The surface this nanobody covered was mostly loop, with pieces of helix and strand mixed in. It offered a cluster of positively charged arginines and a lysine, alongside a greasy stretch of methionine, leucine and aromatic side chains. It belongs to a bacterial F420-dependent oxidoreductase of the PPOX class, family TIGR03618.

Target sequence: MKTQIPDSVKPWFDAPEFATIATMLPDGQPHLSVVWVERDGDELLVSTVKGRRKHLNIEKNSKVTLLVYPKEAPYSYVEVRGTATMTEEGGRELIDRAAKAYMDLDRYPMDDGTDNVRVVVRITPKKIVTLLR

Starting nanobody (VHH): EVQLVESGGGVVQPGGSLRLSCAASGFIFRWYVMYWYRQAAGIERELIASIGFDGGTDYVDSVKGRFTISRDNSENTMYLQMNSLRAEDTGLYYCAAGDPLDDEPYPNYWGQGTLVTVSS

Predicted starting complex, target first:
């Protein structure tokens, strides 16, 4: 049975809320970073670049945890525990859609003049913990 | 074309002050994290201050309380106010810019540097 994102919290993944992603460093310490997130049905997409810390961490350990909450009501939150797969396919398209949603830009400009290779991180939930107040 | 052009360097006595400027063009300045690095002779460049697109700042311990980073998004310009200068502050000061979504900061763009000399 696939883990489903509850309908009550889907808007938090459809709005441009900031999410926190936890990935595991090689020494077992969690690494946290703020990310943009996009929902694809019951899966979540995060953009990264080859060689960044979260990319390297996920290559070694595909377990990830993502946390989101509305800034106006921080006692209400959703934690998504899942596994990540990564692909370069669609990487440019994802970051451009995110730039539109989060920055109101048609194209993400901060890769210009770089050798960056965009990577789609697809998170498949295994457990979702909701705390709604 | 992306350009970062530093200015304001010069020669100053210990205890003196300088204000550095970094004029930016060719990119959407407001969305970048901006950095000041410095390089003393024979030493690798070191990050000394950063300012995020939302105004958050960070400093290395050796400059805290003496240096202030700021930005003016309407002028596409970043500043470094350097007070209480010491001989060890002598070096080439670089403006740099990077992607705010990078989870390990490394600038994408660099200026050519402006020289600060603190001598008695």
């Amino acid at each position: 049975m696939k883990t489903q994102i509850p309908d009550s919290v889907k808007p938090w993944f459809d709005a441009p809320e900031f999410a926190t992603i936890a990935t595991m460093l090689p020494d077992g310490q969690p690494h946290l970073s703020v990310v943009w997130v996009e929902r694809d049905g019951d899966e979540l997409l995060v953009s990264t670049v080859k060689g960044r810390r979260k990319h390297l961490n996920i290559e070694k350990n595909s377990k990830v945890t993502l946390l989101v909450y509305p800034k106006e009501a921080p006692y209400s939150y959703v934690e998504v525990r899942g596994t990540a797969t990564m692909t370069e396919e669609g990487g440019r398209e994802l970051i451009d859609r995110a730039a539109k949603a989060y920055m109101d830009l048609d194209r993400y400009p901060m890769d210009d003049g770089t050798d960056n290779v965009r990577v789609v991180v697809r998170i498949t939930p295994k457990k979702i913990v909701t705390l709604l107040r | 074309e992306v350009q970062l052009v530093e200015s304001g360097g010069g020669v100053v006595q210990p205890g003196g002050s300088l204000r550095l400027s970094c004029a930016a063009s060719g990119f959407i300045f407001r969305w970048y994290v901006m950095y000041w690095y410095r390089q003393a002779a024979g030493i690798e460049r070191e990050l000394i201050a950063s300012i995020g697109f939302d105004g958050g700042t960070d400093y290395v311990d050796s400059v805290k309380g003496r240096f202030t980073i700021s930005r003016d998004n309407s002028e596409n310009t970043m500043y470094l106010q350097m007070n209480s200068l010491r001989a060890e502050d002598t070096g080439l000061y670089y403006c740099a810019a990077g992607d705010p979504l990078d989870d390990e900061p490394y600038p994408n763009y660099w200026g050519q540097g402006t020289l600060v000399t603190v001598s008695s």

All structures and binding outcomes here were computed, not measured in an experiment. Residues are numbered sequentially along each chain, not by an antibody scheme.

The binder's CDR3 loop set acidic side chains against the positive cluster, while CDR1 lay on the greasy stretch. Each trial was compared with the reference, the best design so far, initially the starting nanobody.

Trial 1 combined W31→I and D103→W, and gave a weaker predicted binder. In CDR1, W31 had rested on the target's M103 and M110. In CDR3, D103 had formed a salt bridge with target K54 and hydrogen bonds to the backbone of target R53 and K54. The variant could not be placed reliably. Lost bulk at 31 or lost charge at 103 could each have contributed.

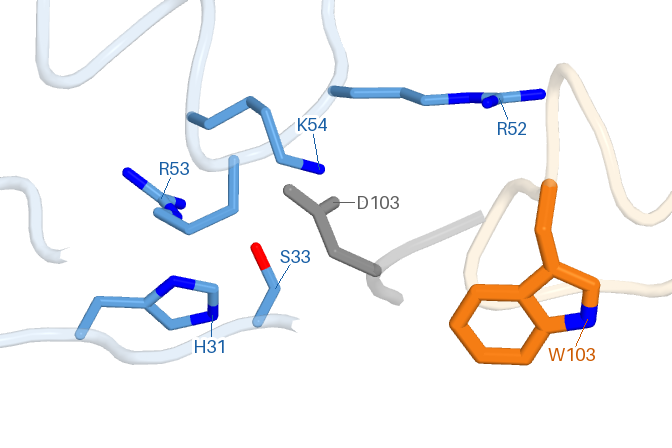
D103→W overlaid on the reference pose, with the old side chain gray, the new one orange, and target H31, S33, R52, R53 and K54 blue. These views use one predicted model apiece and draw its polar contacts as dashes; the discussion ignores those that don't recur across predictions.

In trial 2, with D99→N and D103→E, predicted engagement of the target waned sharply. The binder's D99, in CDR3, had made salt bridges to target R52 and R118 and a hydrogen bond to target Y108. No dependable pose emerged. Asparagine removes the charge at 99 while glutamate keeps it at 103, making the former the likelier culprit, though this pair could not prove it.

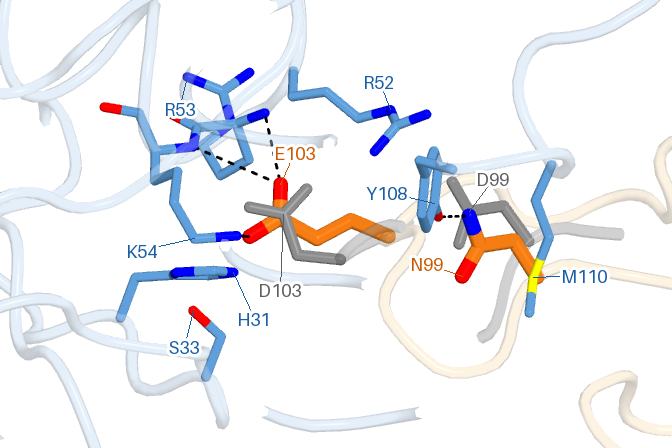
D103→E and D99→N near target H31, R52, R53, K54, Y108 and M110.

The short version for trial 3, D102→A with N108→S: likely no change in binding. Within CDR3, alanine gave up a salt bridge to target R52, and serine only grazed target M110 and T114, where asparagine had sat against T114. Neither original contact appeared essential.

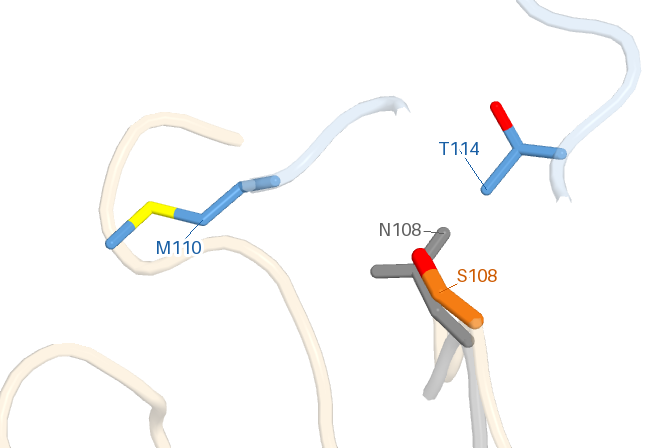
N108→S beside target M110 and T114.

With W31→F and N108→L in trial 4, the modelled complex held about as well as before. Phenylalanine kept the contacts with target M103 and M110 and added L105, while leucine touched target M110 as well as T114. Both suit a greasy surface, but the extra contacts brought no net gain, and the reference stayed.

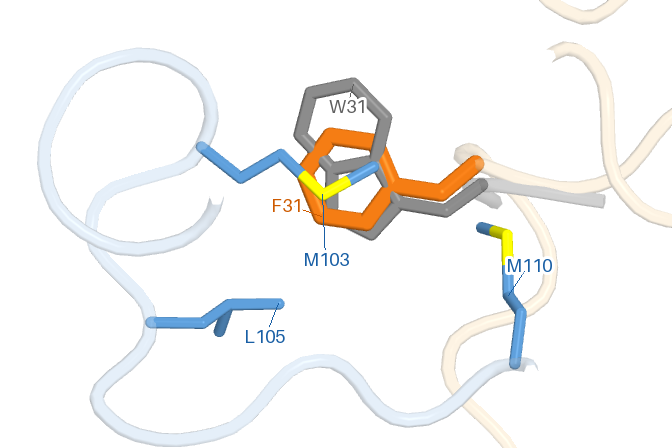
W31→F beside target M103, L105 and M110.

Trial 5 made the single swap D99→Q, for a weaker predicted binder. Glutamine can hydrogen-bond, but it is longer than aspartate and cannot form salt bridges with target R52 and R118. The variant's position was uncertain, so lost charge pairing is an inferred cause.

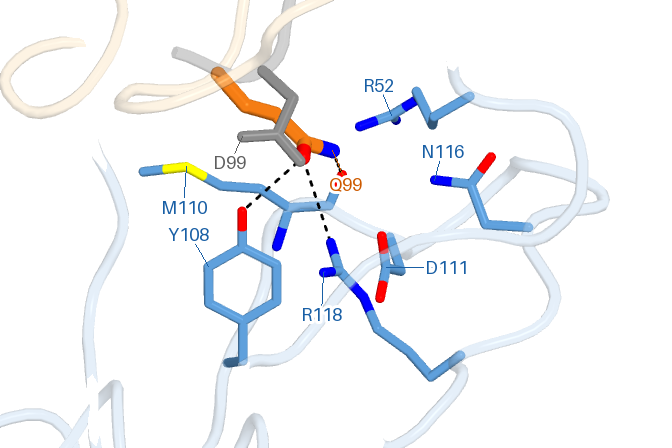
D99→Q among target R52, Y108, M110, D111, N116 and R118.

In trial 6, L101→V with N108→Y, computed engagement fell steeply. The binder's L101, in CDR3, had nestled against the target's aromatic W36 and Y108. Valine may be too short to reach both, or tyrosine may have crowded the area around target T114. Without a trustworthy pose, the question remained open.

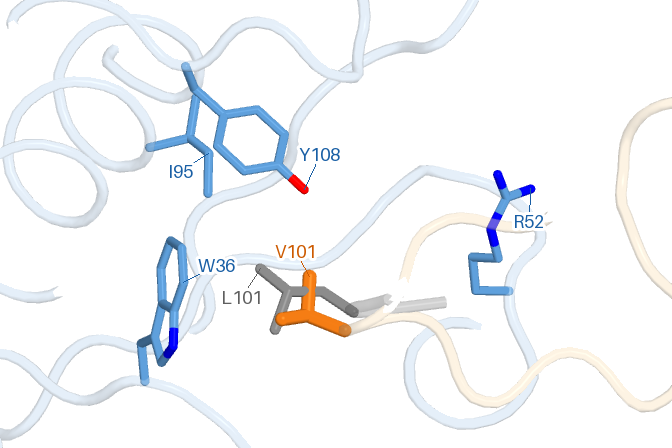
L101→V near target W36, R52, I95 and Y108.

The short version for trial 7, Y32→I: likely better binding. This CDR1 tyrosine had touched target M110 and hydrogen-bonded to the backbone of target P109, whereas isoleucine made no consistent contact. Elsewhere, binder V2 reached target M110 and binder I28 reached target M103. Binder Y109 moved its hydrogen bond from the target's D112 backbone to that of M110, and binder E104 stopped packing against target R53. Perhaps the smaller residue let its neighbours settle differently. This variant became the reference.

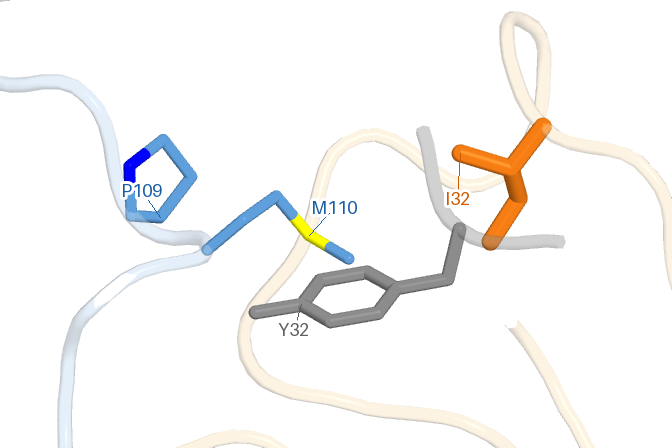
Y32→I beside target P109 and M110.

After Y106→H in trial 8, the complex was predicted to be about as strong as before. Neither side chain at this CDR3 position held a lasting contact with the target. Binder N108 and Y109 picked up hydrogen bonds to the target backbone while binder V2, I28 and P100 lost some packing, possibly an even trade. The reference was unchanged.

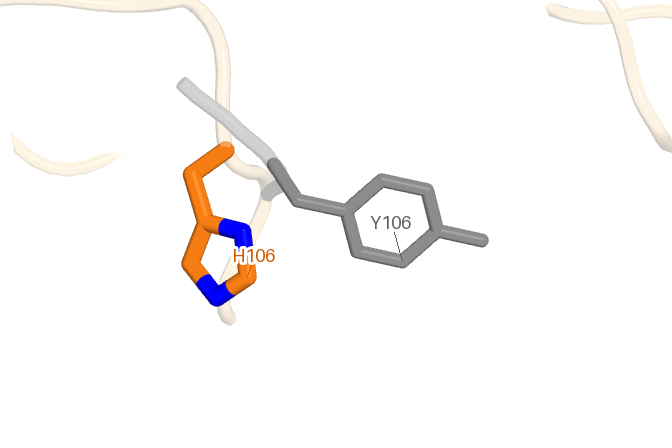
Y106→H, with the old binder overlaid on the new pose and no target residue near enough to draw.

The binder with P107→A, trial 9, was predicted to be weaker. This CDR3 position made no stable contact before or after, but binder V2 and P100 both came away from target M110. Proline restricts the backbone, so it may have helped hold the loop in shape.

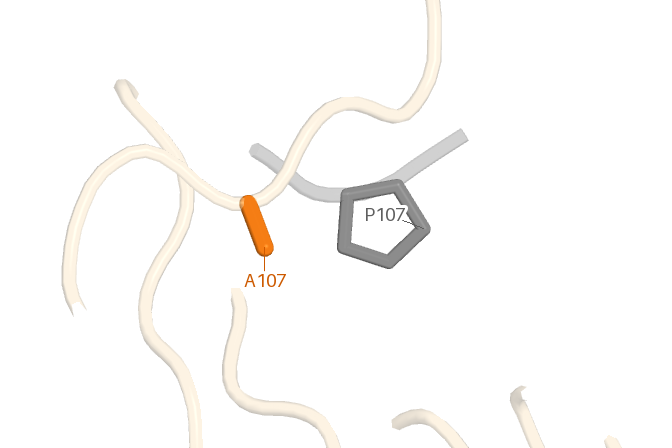
P107→A, with no target residue close enough to show.

In trial 10, I28→L with D102→A, expected engagement waned. In CDR1, I28 had touched target M103, L105, Y108 and P109, and leucine retained only L105. Alanine again surrendered the salt bridge to target R52. Since that swap was tolerated in trial 3, suspicion falls on leucine's different branching, although the two backgrounds differed.

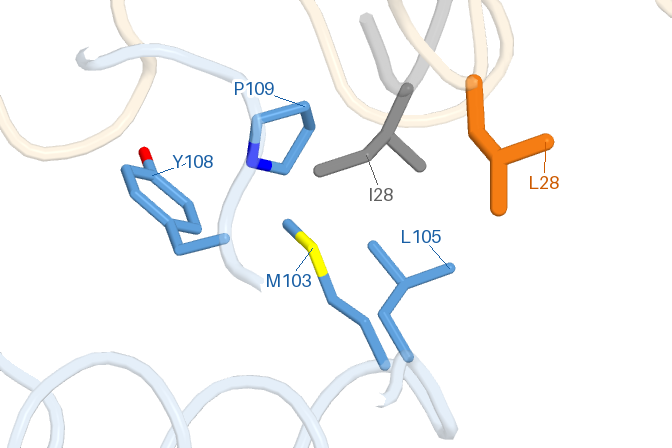
I28→L beside target M103, L105, Y108 and P109.

The short version for trial 11, D99→M with Y109→I: likely much worse binding. Methionine put an uncharged chain where aspartate had paired with the target's arginines. Isoleucine replaced a CDR3 tyrosine that had leaned on target M110 and T114 and hydrogen-bonded to the M110 backbone. No convincing pose was found, and either loss could have mattered.

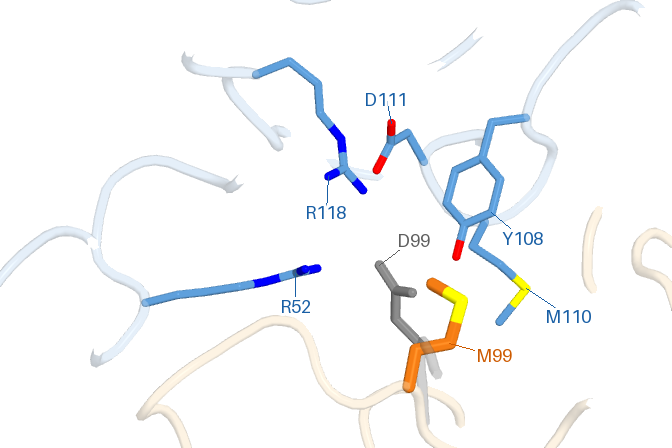
D99→M overlaid on the reference pose, with target R52, Y108, M110, D111 and R118.

Owing to D99→A in trial 12, the modelled complex weakened greatly, and its arrangement became uncertain. Alanine removed a possible repulsion from the target's nearby D111, but that apparently counted for little against losing the acidic group that met target R52, R118 and Y108.

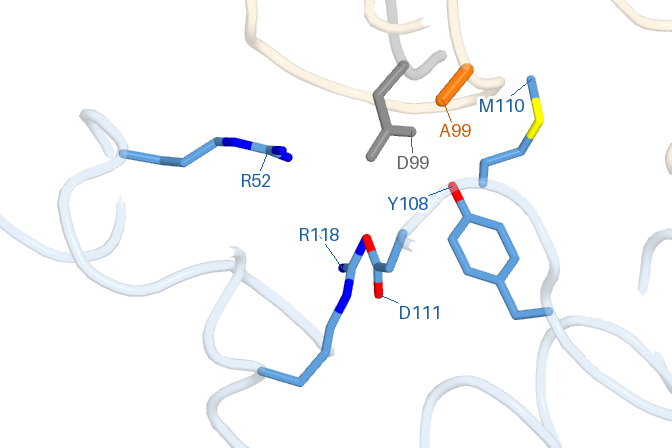
D99→A among target R52, Y108, M110, D111 and R118.

Trial 13 paired F53→I with Y106→H and gave a stronger predicted binder. Neither position 53, in CDR2, nor 106 touched the target consistently, before or after. The shifts elsewhere resembled those of trial 8, including binder N108 meeting target T114, so the contacts do not explain the gain. Y106→H alone had been neutral, which points to F53→I or to the combination. Both swaps entered the reference.

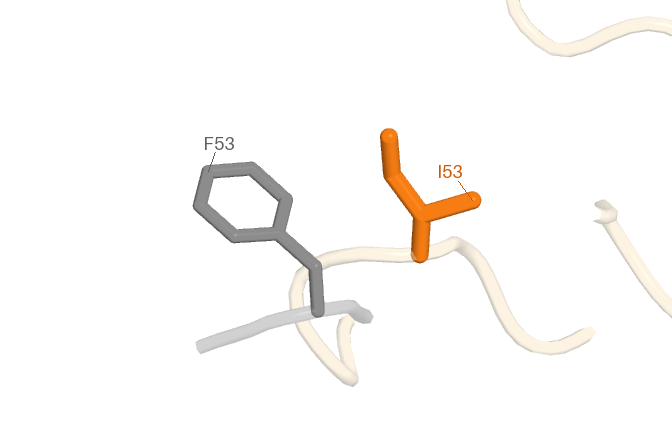
F53→I, with no target residue within drawing distance.

In trial 14, D103→E with N108→Q, predicted engagement intensified. Glutamate preserved the salt bridge to target K54 and the hydrogen bonds to the target's R53 and K54 backbone, and now also lay against K54. Glutamine kept asparagine's contacts with target M110 and T114 and added hydrogen bonds to target R52 and N116. Each swap lengthens a side chain by one carbon without changing its chemistry, so extra reach plausibly helped, though neither was tested alone. Both were carried forward.

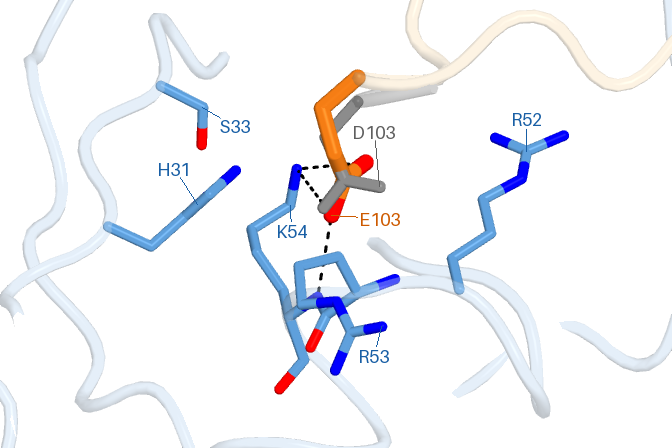
D103→E beside target H31, S33, R52, R53 and K54.

The short version for trial 15, D99→G: likely far worse binding. Glycine removed the side chain that had bridged target R52 and R118 and pressed against target Y108 and M110, and the pose could no longer be trusted. The loop may also have loosened, but missing charge is the explanation common to every replacement at 99.

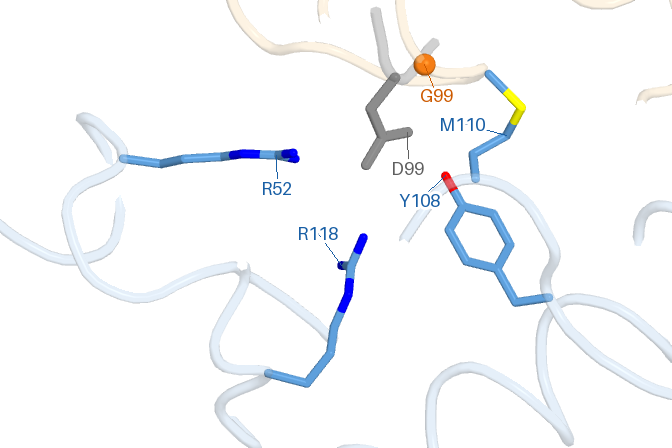
D99→G among target R52, Y108, M110 and R118.

With L101→V and Y109→N in trial 16, the computed complex weakened severely. Valine still touched target W36 but no longer Y108. Asparagine kept target M110 but lost T114 and the hydrogen bond to the D112 backbone. Binder D99 also lost packing, and binder E104 its salt bridge to target R53. New contacts from binder V2, F27 and P100 evidently did not compensate. The shorter side chains may have unsettled CDR3, but their effects could not be separated.

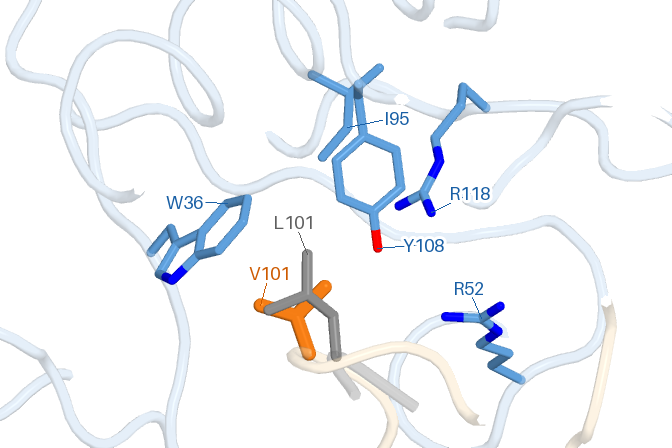
L101→V near target W36, R52, I95, Y108 and R118.

The best design overall came from trial 14 and carried Y32→I, F53→I, D103→E, Y106→H and N108→Q. It was predicted to bind far better than the starting nanobody, with a confidently modelled interface in which binder I32 now touched target M110.

Final sequence: EVQLVESGGGVVQPGGSLRLSCAASGFIFRWIVMYWYRQAAGIERELIASIGIDGGTDYVDSVKGRFTISRDNSENTMYLQMNSLRAEDTGLYYCAAGDPLDEEPHPQYWGQGTLVTVSS

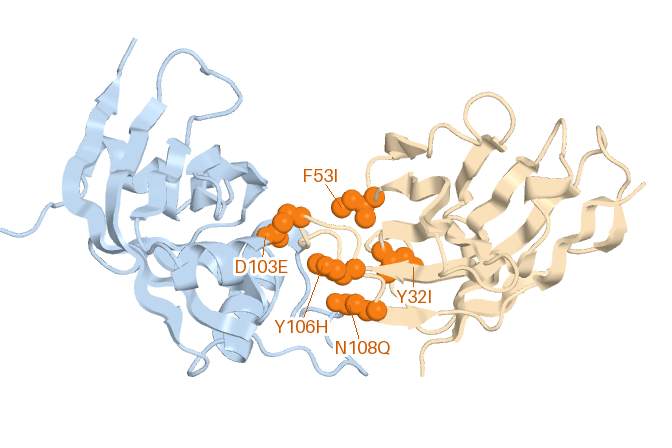
The whole final complex, with the target pale blue, the binder pale orange and the side chains that differ from the start as orange spheres.

For this target, the predictions favor an acidic CDR3 supported by hydrophobic packing. The clearest preference is aspartate at binder position 99, facing target R52 and R118, since every uncharged replacement fared worse. Glutamate at 103 and glutamine at 108 are favored as a pair, the first reaching target K54 and the second target R52 and N116. The acid at binder position 102 appears more dispensable.

Around that charged core, the predictions favor keeping the binder's I28, L101 and Y109 and an aromatic residue at 31, though that evidence comes from paired swaps. They also favor isoleucine over tyrosine at 32, proline at 107, and isoleucine at 53 together with histidine at 106, despite little direct contact. The changes to avoid are neutralizing 99, trading the proline at 107 for alanine and, less certainly, shortening the side chains at 101 and 109 or putting a bulky, uncharged residue at 103.